The target was a glycosyltransferase from Bacillales, possibly a single domain of it.

Target sequence: MGGISISLCMIVKDEEDSLPNCLASVRELVDEMIIIDTGSKDNTKQIASAFTDYVYDVVLYGYFKGR

Starting minibinder: SSVEVLVIFEEDEEEIEKVLDKILELNPDDIVVAIHFGDEGIKSKIINKLGGKIKEFRVIPKEDYAKSLKKIIEEIKESS

Every structure and binding outcome here came from computation rather than experiment.

## Trial 1: V3A

The starting design was the first incumbent, the design to beat. V3A shortened Val3 in its first strand, which touched target Ile4 and formed backbone hydrogen bonds with target Ser5 and Ser7. With this replacement, the binder was predicted to bind more loosely. Ala3 kept those contacts, so the cost probably came from burying less nonpolar surface.

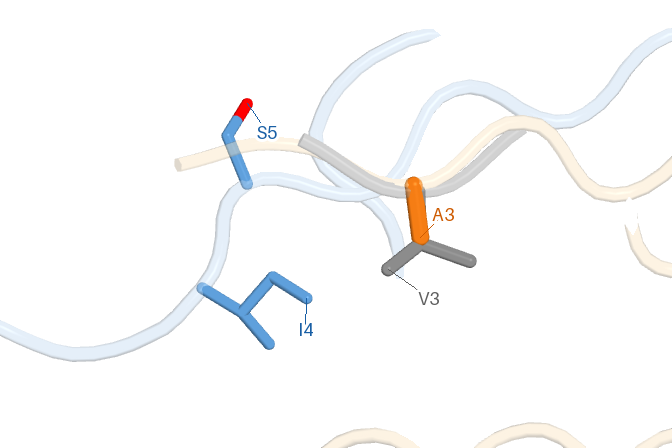
V3A beside target Ile4 and Ser5, with the old side chain gray, the new one orange and target residues blue. Here and below, any dashes link polar atoms that lie close in one sampled model; the text follows the consensus of the predictions, so the two can differ.

## Trial 2: V19M

V19M lengthened Val19, which rested against target Ile11 and Ile36 from the binder's first helix. The computed consequence for binding was a loss. Met19 kept both partners and reached target Val58, but binder Ile8 parted from target Ile11, and binder Glu15 from target Thr38. The long side chain may have disturbed its neighbors.

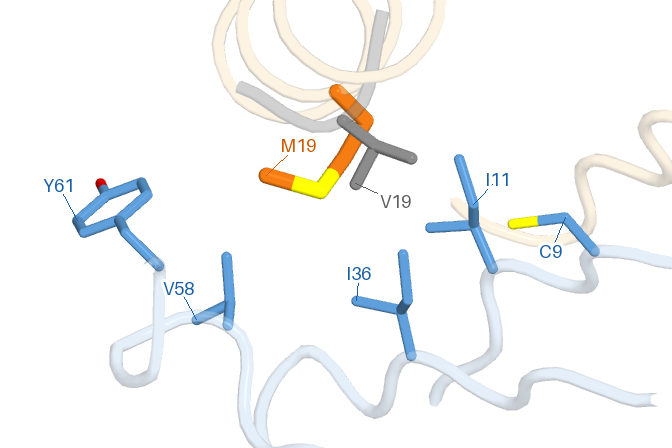
V19M among target Cys9, Ile11, Ile36, Val58 and Tyr61.

## Trial 3: E10T

E10T replaced the binder's loop residue Glu10, which lay against target Ile11 and Thr38 and hydrogen-bonded to both, to Ile11 through the backbone. Compared with the incumbent, it was predicted to reduce affinity. Thr10 only grazed target Ile11, Lys13 and Thr38, apparently giving up both bonds with little in return.

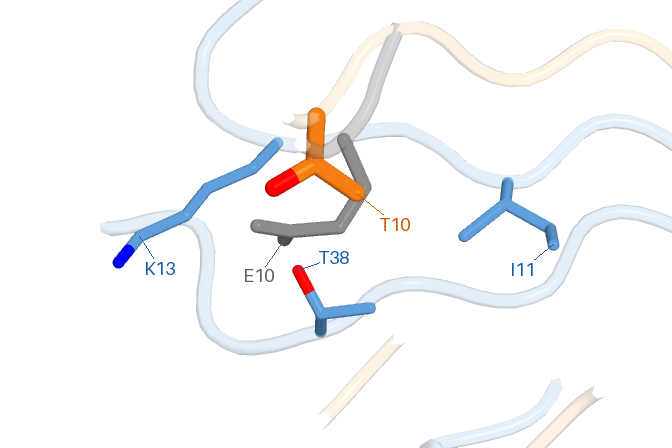
E10T near target Ile11, Lys13 and Thr38.

## Trial 4: S2L

S2L enlarged Ser2, a binder strand residue that scarcely reached target Ser5. Carrying it, the binder was expected to attach about as firmly, and the incumbent stayed. Leu2 made fuller contact with Ser5, but a small polar partner probably offered leucine little reward.

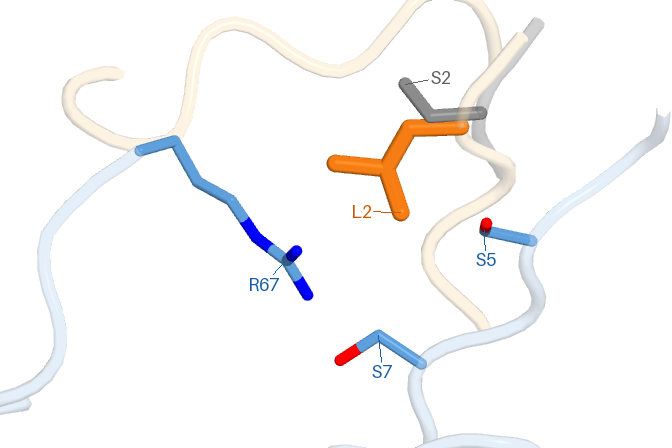
S2L with target Ser5, Ser7 and Arg67.

## Trial 5: E10L

E10L put a nonpolar residue in place of binder Glu10, the hydrogen-bonding partner of target Ile11 and Thr38. Neither variant nor incumbent was clearly the better predicted binder. The binder shifted on the target, Leu10 met target Val12 and Glu15, and the strand's backbone bonds rearranged. These new contacts may have repaid what was lost, as threonine's had not.

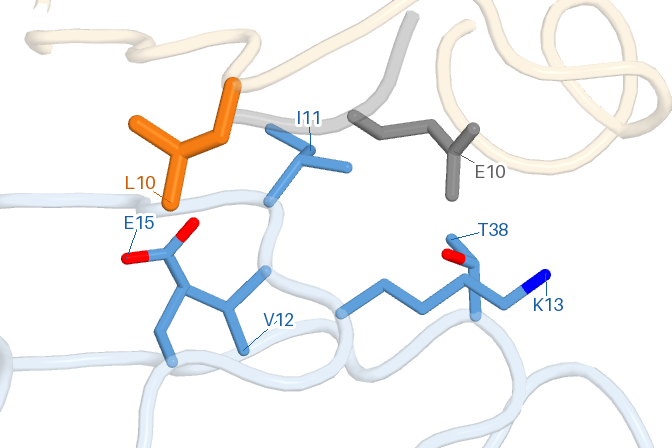
E10L among target Ile11, Val12, Lys13, Glu15 and Thr38.

## Trial 6: V5T

V5T introduced a hydroxyl at binder Val5, which touched target Leu8 while its backbone paired with target Ser7 and Cys9. With threonine in place, the modelled binder held the target more loosely. Thr5 retained these contacts. Since the two residues have similar shapes, the likely cost was placing a polar group against leucine.

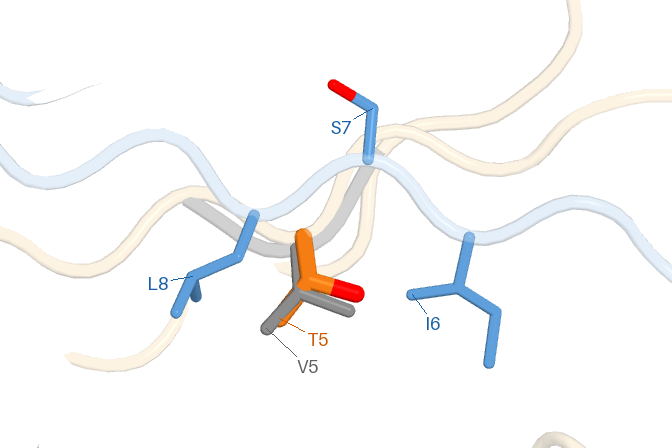
V5T opposite target Ile6, Ser7 and Leu8.

## Trial 7: I8W

I8W placed a large aromatic ring at Ile8, where the binder's strand leaned on target Ile11. The predicted effect on complex formation was unfavorable. Trp8 found no additional partner, and binder Glu10 lost its backbone bond to Ile11, suggesting that the bulk disturbed the end of the strand pairing.

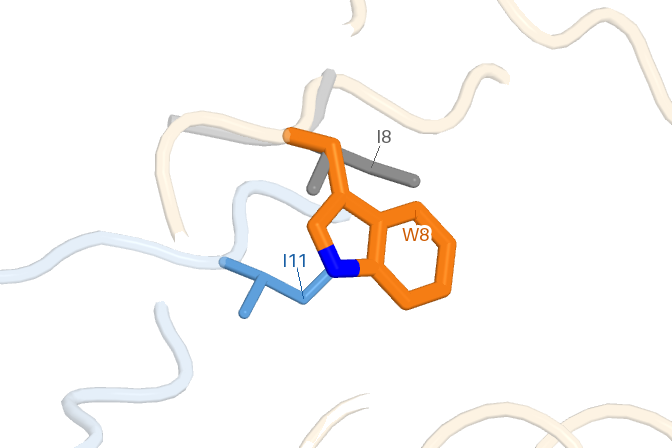
I8W next to target Ile11.

## Trial 8: F9H

F9H changed the binder's loop residue Phe9, which contacted target Met10, Val12 and Glu15 and shared a backbone bond with target Ile11. Computed affinity fell relative to the incumbent. His9 added a hydrogen bond to target Glu15 but let go of Met10. The polar bond probably could not repay the lost hydrophobic contact.

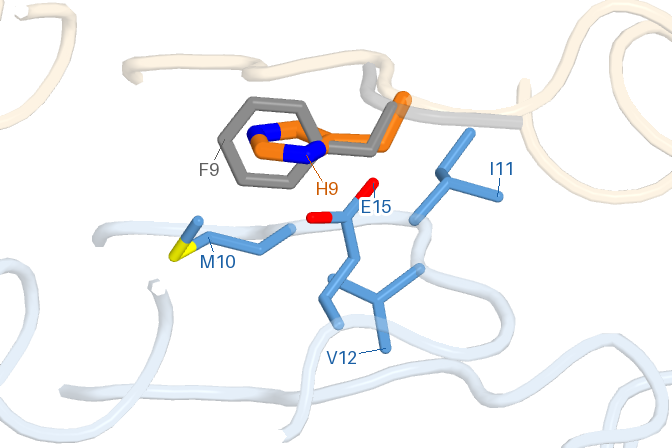
F9H with target Met10, Ile11, Val12 and Glu15.

## Trial 9: V19L

V19L added one carbon to binder Val19, the neighbor of target Ile11 and Ile36. The variant was predicted to attach with about equal firmness, so valine remained. Leu19 touched only Ile11. A slightly larger branched side chain seemed tolerable here, without offering any advantage.

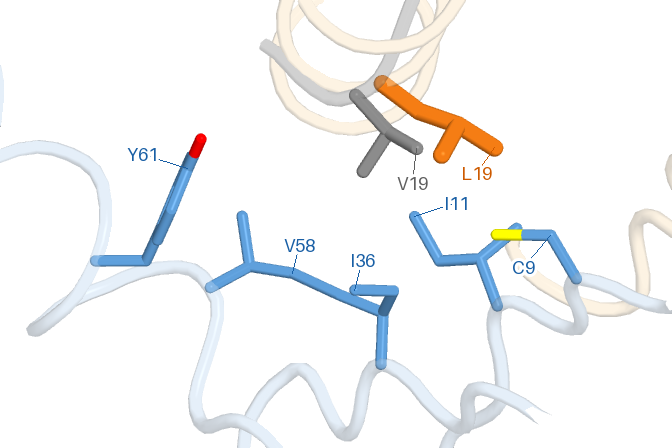
V19L among target Cys9, Ile11, Ile36, Val58 and Tyr61.

## Trial 10: V5I

V5I enlarged binder Val5, which sat against target Leu8, while keeping it branched and nonpolar. Between incumbent and variant, the prediction favored neither. Ile5 kept the backbone bonds and also reached target Ile6, while binder Leu69 lost target Val26. Beside the threonine result, this suggested that nonpolar character mattered more than a little extra size.

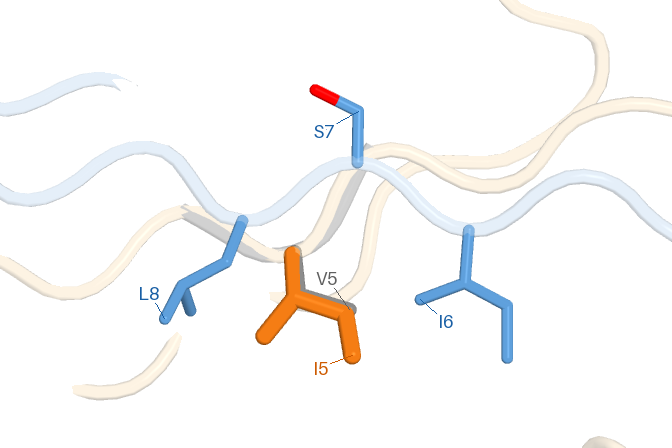
V5I opposite target Ile6, Ser7 and Leu8.

## Trial 11: A66F

A66F added a ring to Ala66 in the binder's third helix, which touched target Asn21 and hydrogen-bonded through its backbone to target Ser25. Once it was made, predicted binding was looser. Phe66 exchanged those partners for target Ser18 and Cys22. A small residue may have let the binder and target helices sit together more comfortably.

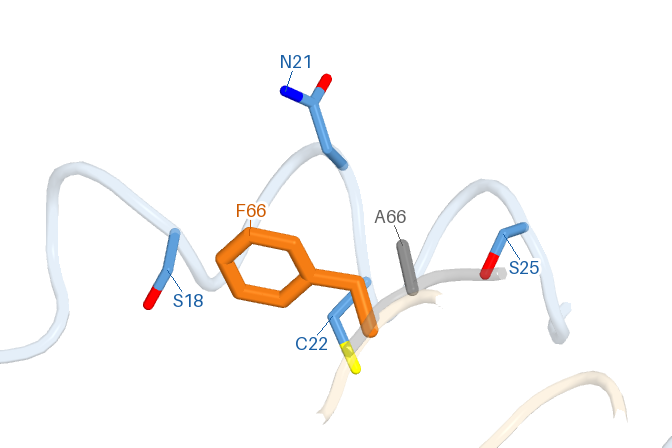
A66F facing target Ser18, Asn21, Cys22 and Ser25.

## Trial 12: V7F

V7F enlarged the binder's strand residue Val7, which contacted target Met10 between backbone bonds to target Cys9 and Ile11. For complex formation, the computed result was a loss. Phe7 kept all of these and added target Leu8, so the contacts did not explain the outcome.

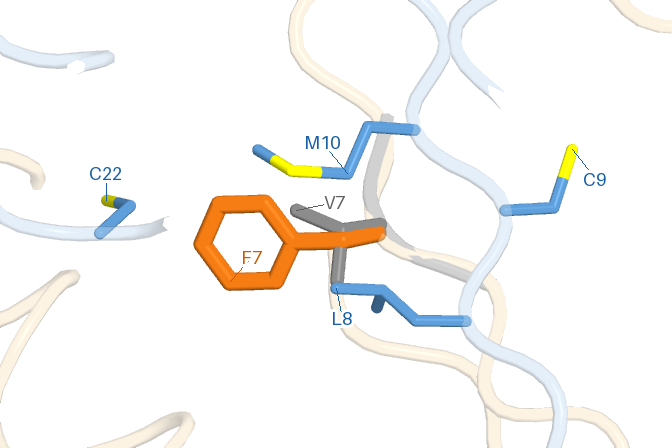
V7F with target Leu8, Cys9, Met10 and Cys22.

## Trial 13: E4L

E4L removed the charge of Glu4, a binder strand residue that touched and hydrogen-bonded to target Ser7. It was predicted to enhance affinity, and the variant became the incumbent. Leu4 gave up the hydrogen bond but lay across target Ser7 and Cys9. In the binder's first helix, Leu26 gained target Ile34, and Lys22 moved from target Tyr61 to Tyr56. Leucine probably suited this uncharged face of the target strand because glutamate is costly to withdraw from water.

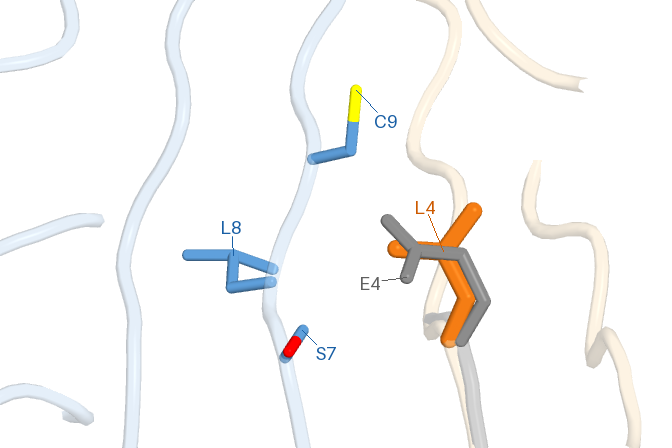
E4L across from target Ser7, Leu8 and Cys9.

## Trial 14: E74Y

E74Y, made on the E4L incumbent, replaced Glu74 of the third helix, which only brushed target Leu29. With it, the binder was expected to hold on about as firmly, and it was not kept. Tyr74 made no lasting target contact, so the position probably lay too far out to help.

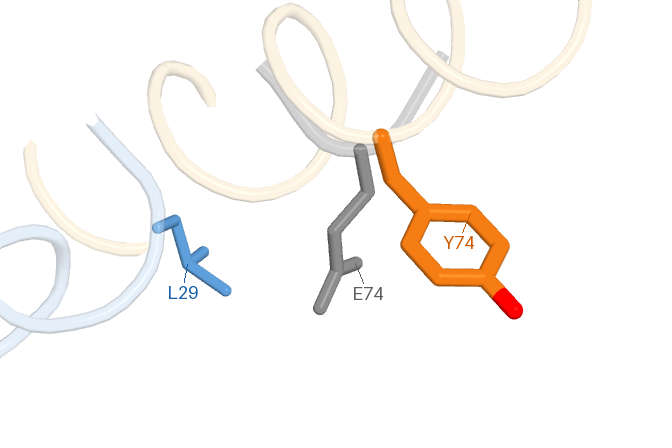
E74Y near target Leu29.

## Trial 15: Y65M

Y65M replaced Tyr65, which met target Cys22 from the binder's third helix. Of the two designs, the variant was the better predicted binder, and it became the incumbent. Met65 still touched Cys22, while binder Lys62 settled against target Glu15 and binder Ile73 reached target Ile6, although binder Lys70 lost target Leu29. The slimmer, flexible side chain may have let the helix seat better.

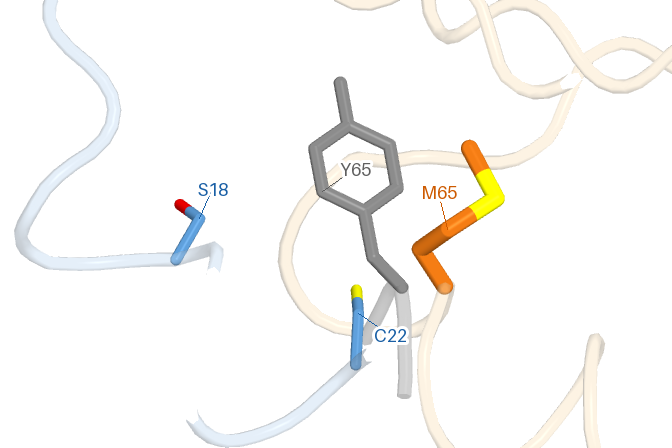
Y65M facing target Ser18 and Cys22.

## Trial 16: V19A

On the incumbent carrying E4L and Y65M, V19A trimmed Val19, still in contact with target Ile11 and Ile36. With alanine there, the binder was predicted to bind less tightly. Ala19 reached only Ile11. Leucine had also lost Ile36 without a penalty, so the likelier cause was too little nonpolar volume to fill the space.

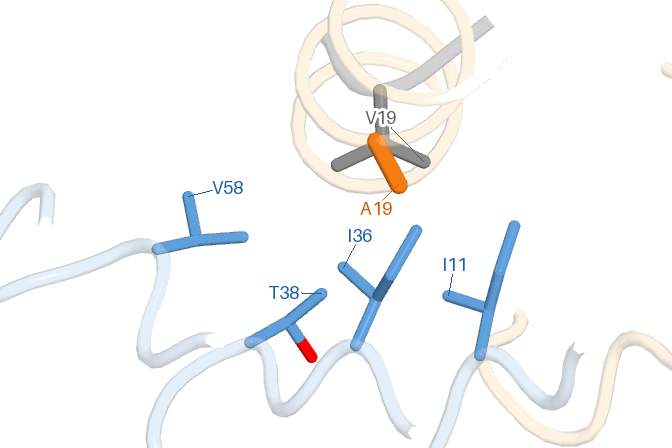
V19A among target Ile11, Ile36, Thr38 and Val58.

## Trial 17: E14K

E14K reversed the charge of Glu14, a residue of the binder's first helix with no persistent target partner. It made no appreciable difference to modelled binding. Lys14 also stayed clear of the target, which probably explained why the charge mattered so little.

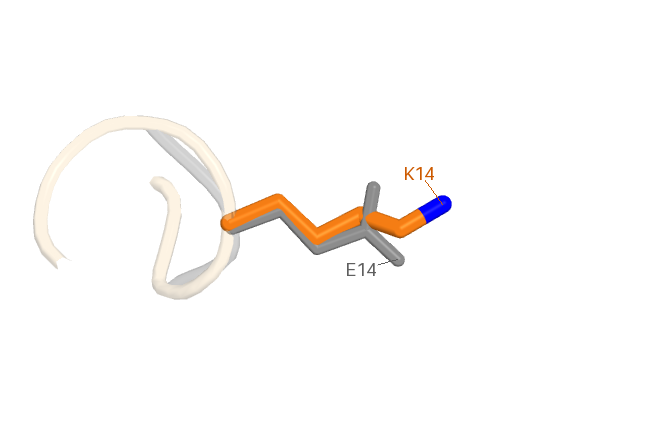
E14K, with no target residue near enough to be drawn.

## Trial 18: E15I

E15I replaced Glu15 of the same binder helix, which in this incumbent only skimmed target Thr38. It was predicted to leave affinity about the same, and the incumbent stood. Ile15 made firmer contact with Thr38, but binder Lys22 and Leu26 lost target Tyr56 and Ile34, respectively, perhaps cancelling the gain.

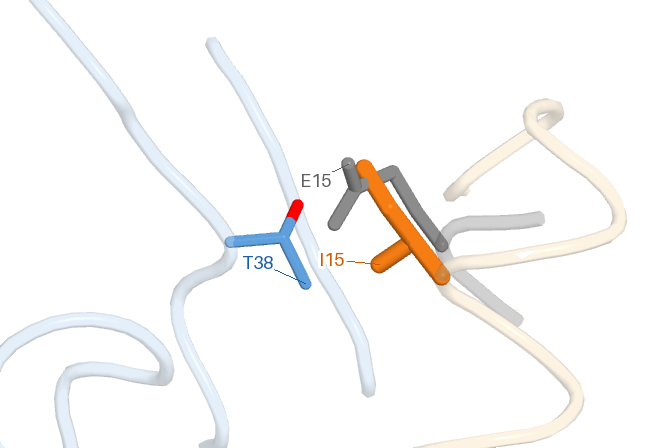
E15I in the binder beside target Thr38.

## The final design and its lessons

The best design carried E4L and Y65M. It was predicted to bind far better than the start, and its interface was modelled with confidence.

Final minibinder: SSVLVLVIFEEDEEEIEKVLDKILELNPDDIVVAIHFGDEGIKSKIINKLGGKIKEFRVIPKEDMAKSLKKIIEEIKESS

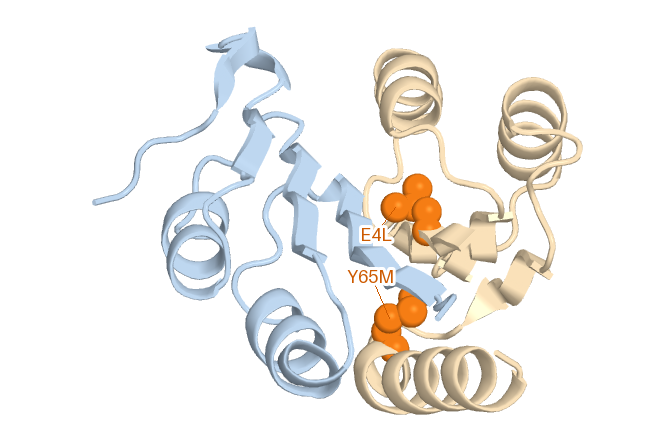
The final complex, with the target pale blue, the binder pale orange and the side chains from E4L and Y65M as orange spheres.

The predictions favored a binder strand whose backbone paired with target Ser5, Ser7, Cys9 and Ile11, and whose side chains were medium-sized and nonpolar. That meant valine at binder positions 3 and 7, leucine at 4, valine or isoleucine at 5, and isoleucine at 8. Just beyond the strand, binder Phe9 supplied a nonpolar ring for target Met10 and Val12, and binder Glu10 hydrogen-bonded to target Ile11 and Thr38.

Two binder helices completed the interface. The predictions favored valine or leucine at position 19, against target Ile11, and preferred methionine to tyrosine at 65 and alanine to phenylalanine at 66, near target Cys22. Binder Lys62 formed a salt bridge with target Glu15, and binder Ile73 covered target Ile6, Val26, Leu29 and Val30, though neither position was varied.

The binder replacements to avoid, by these predictions, were polar residues at 5 and 9, threonine at 10, alanine at 3 and 19, methionine at 19, and aromatic bulk at 7, 8 and 66. Changes at the peripheral positions 2, 14, 15 and 74 brought little. Added contacts alone were a poor guide, and both predicted gains came from fitting a moderately sized nonpolar side chain into a position that already touched the target.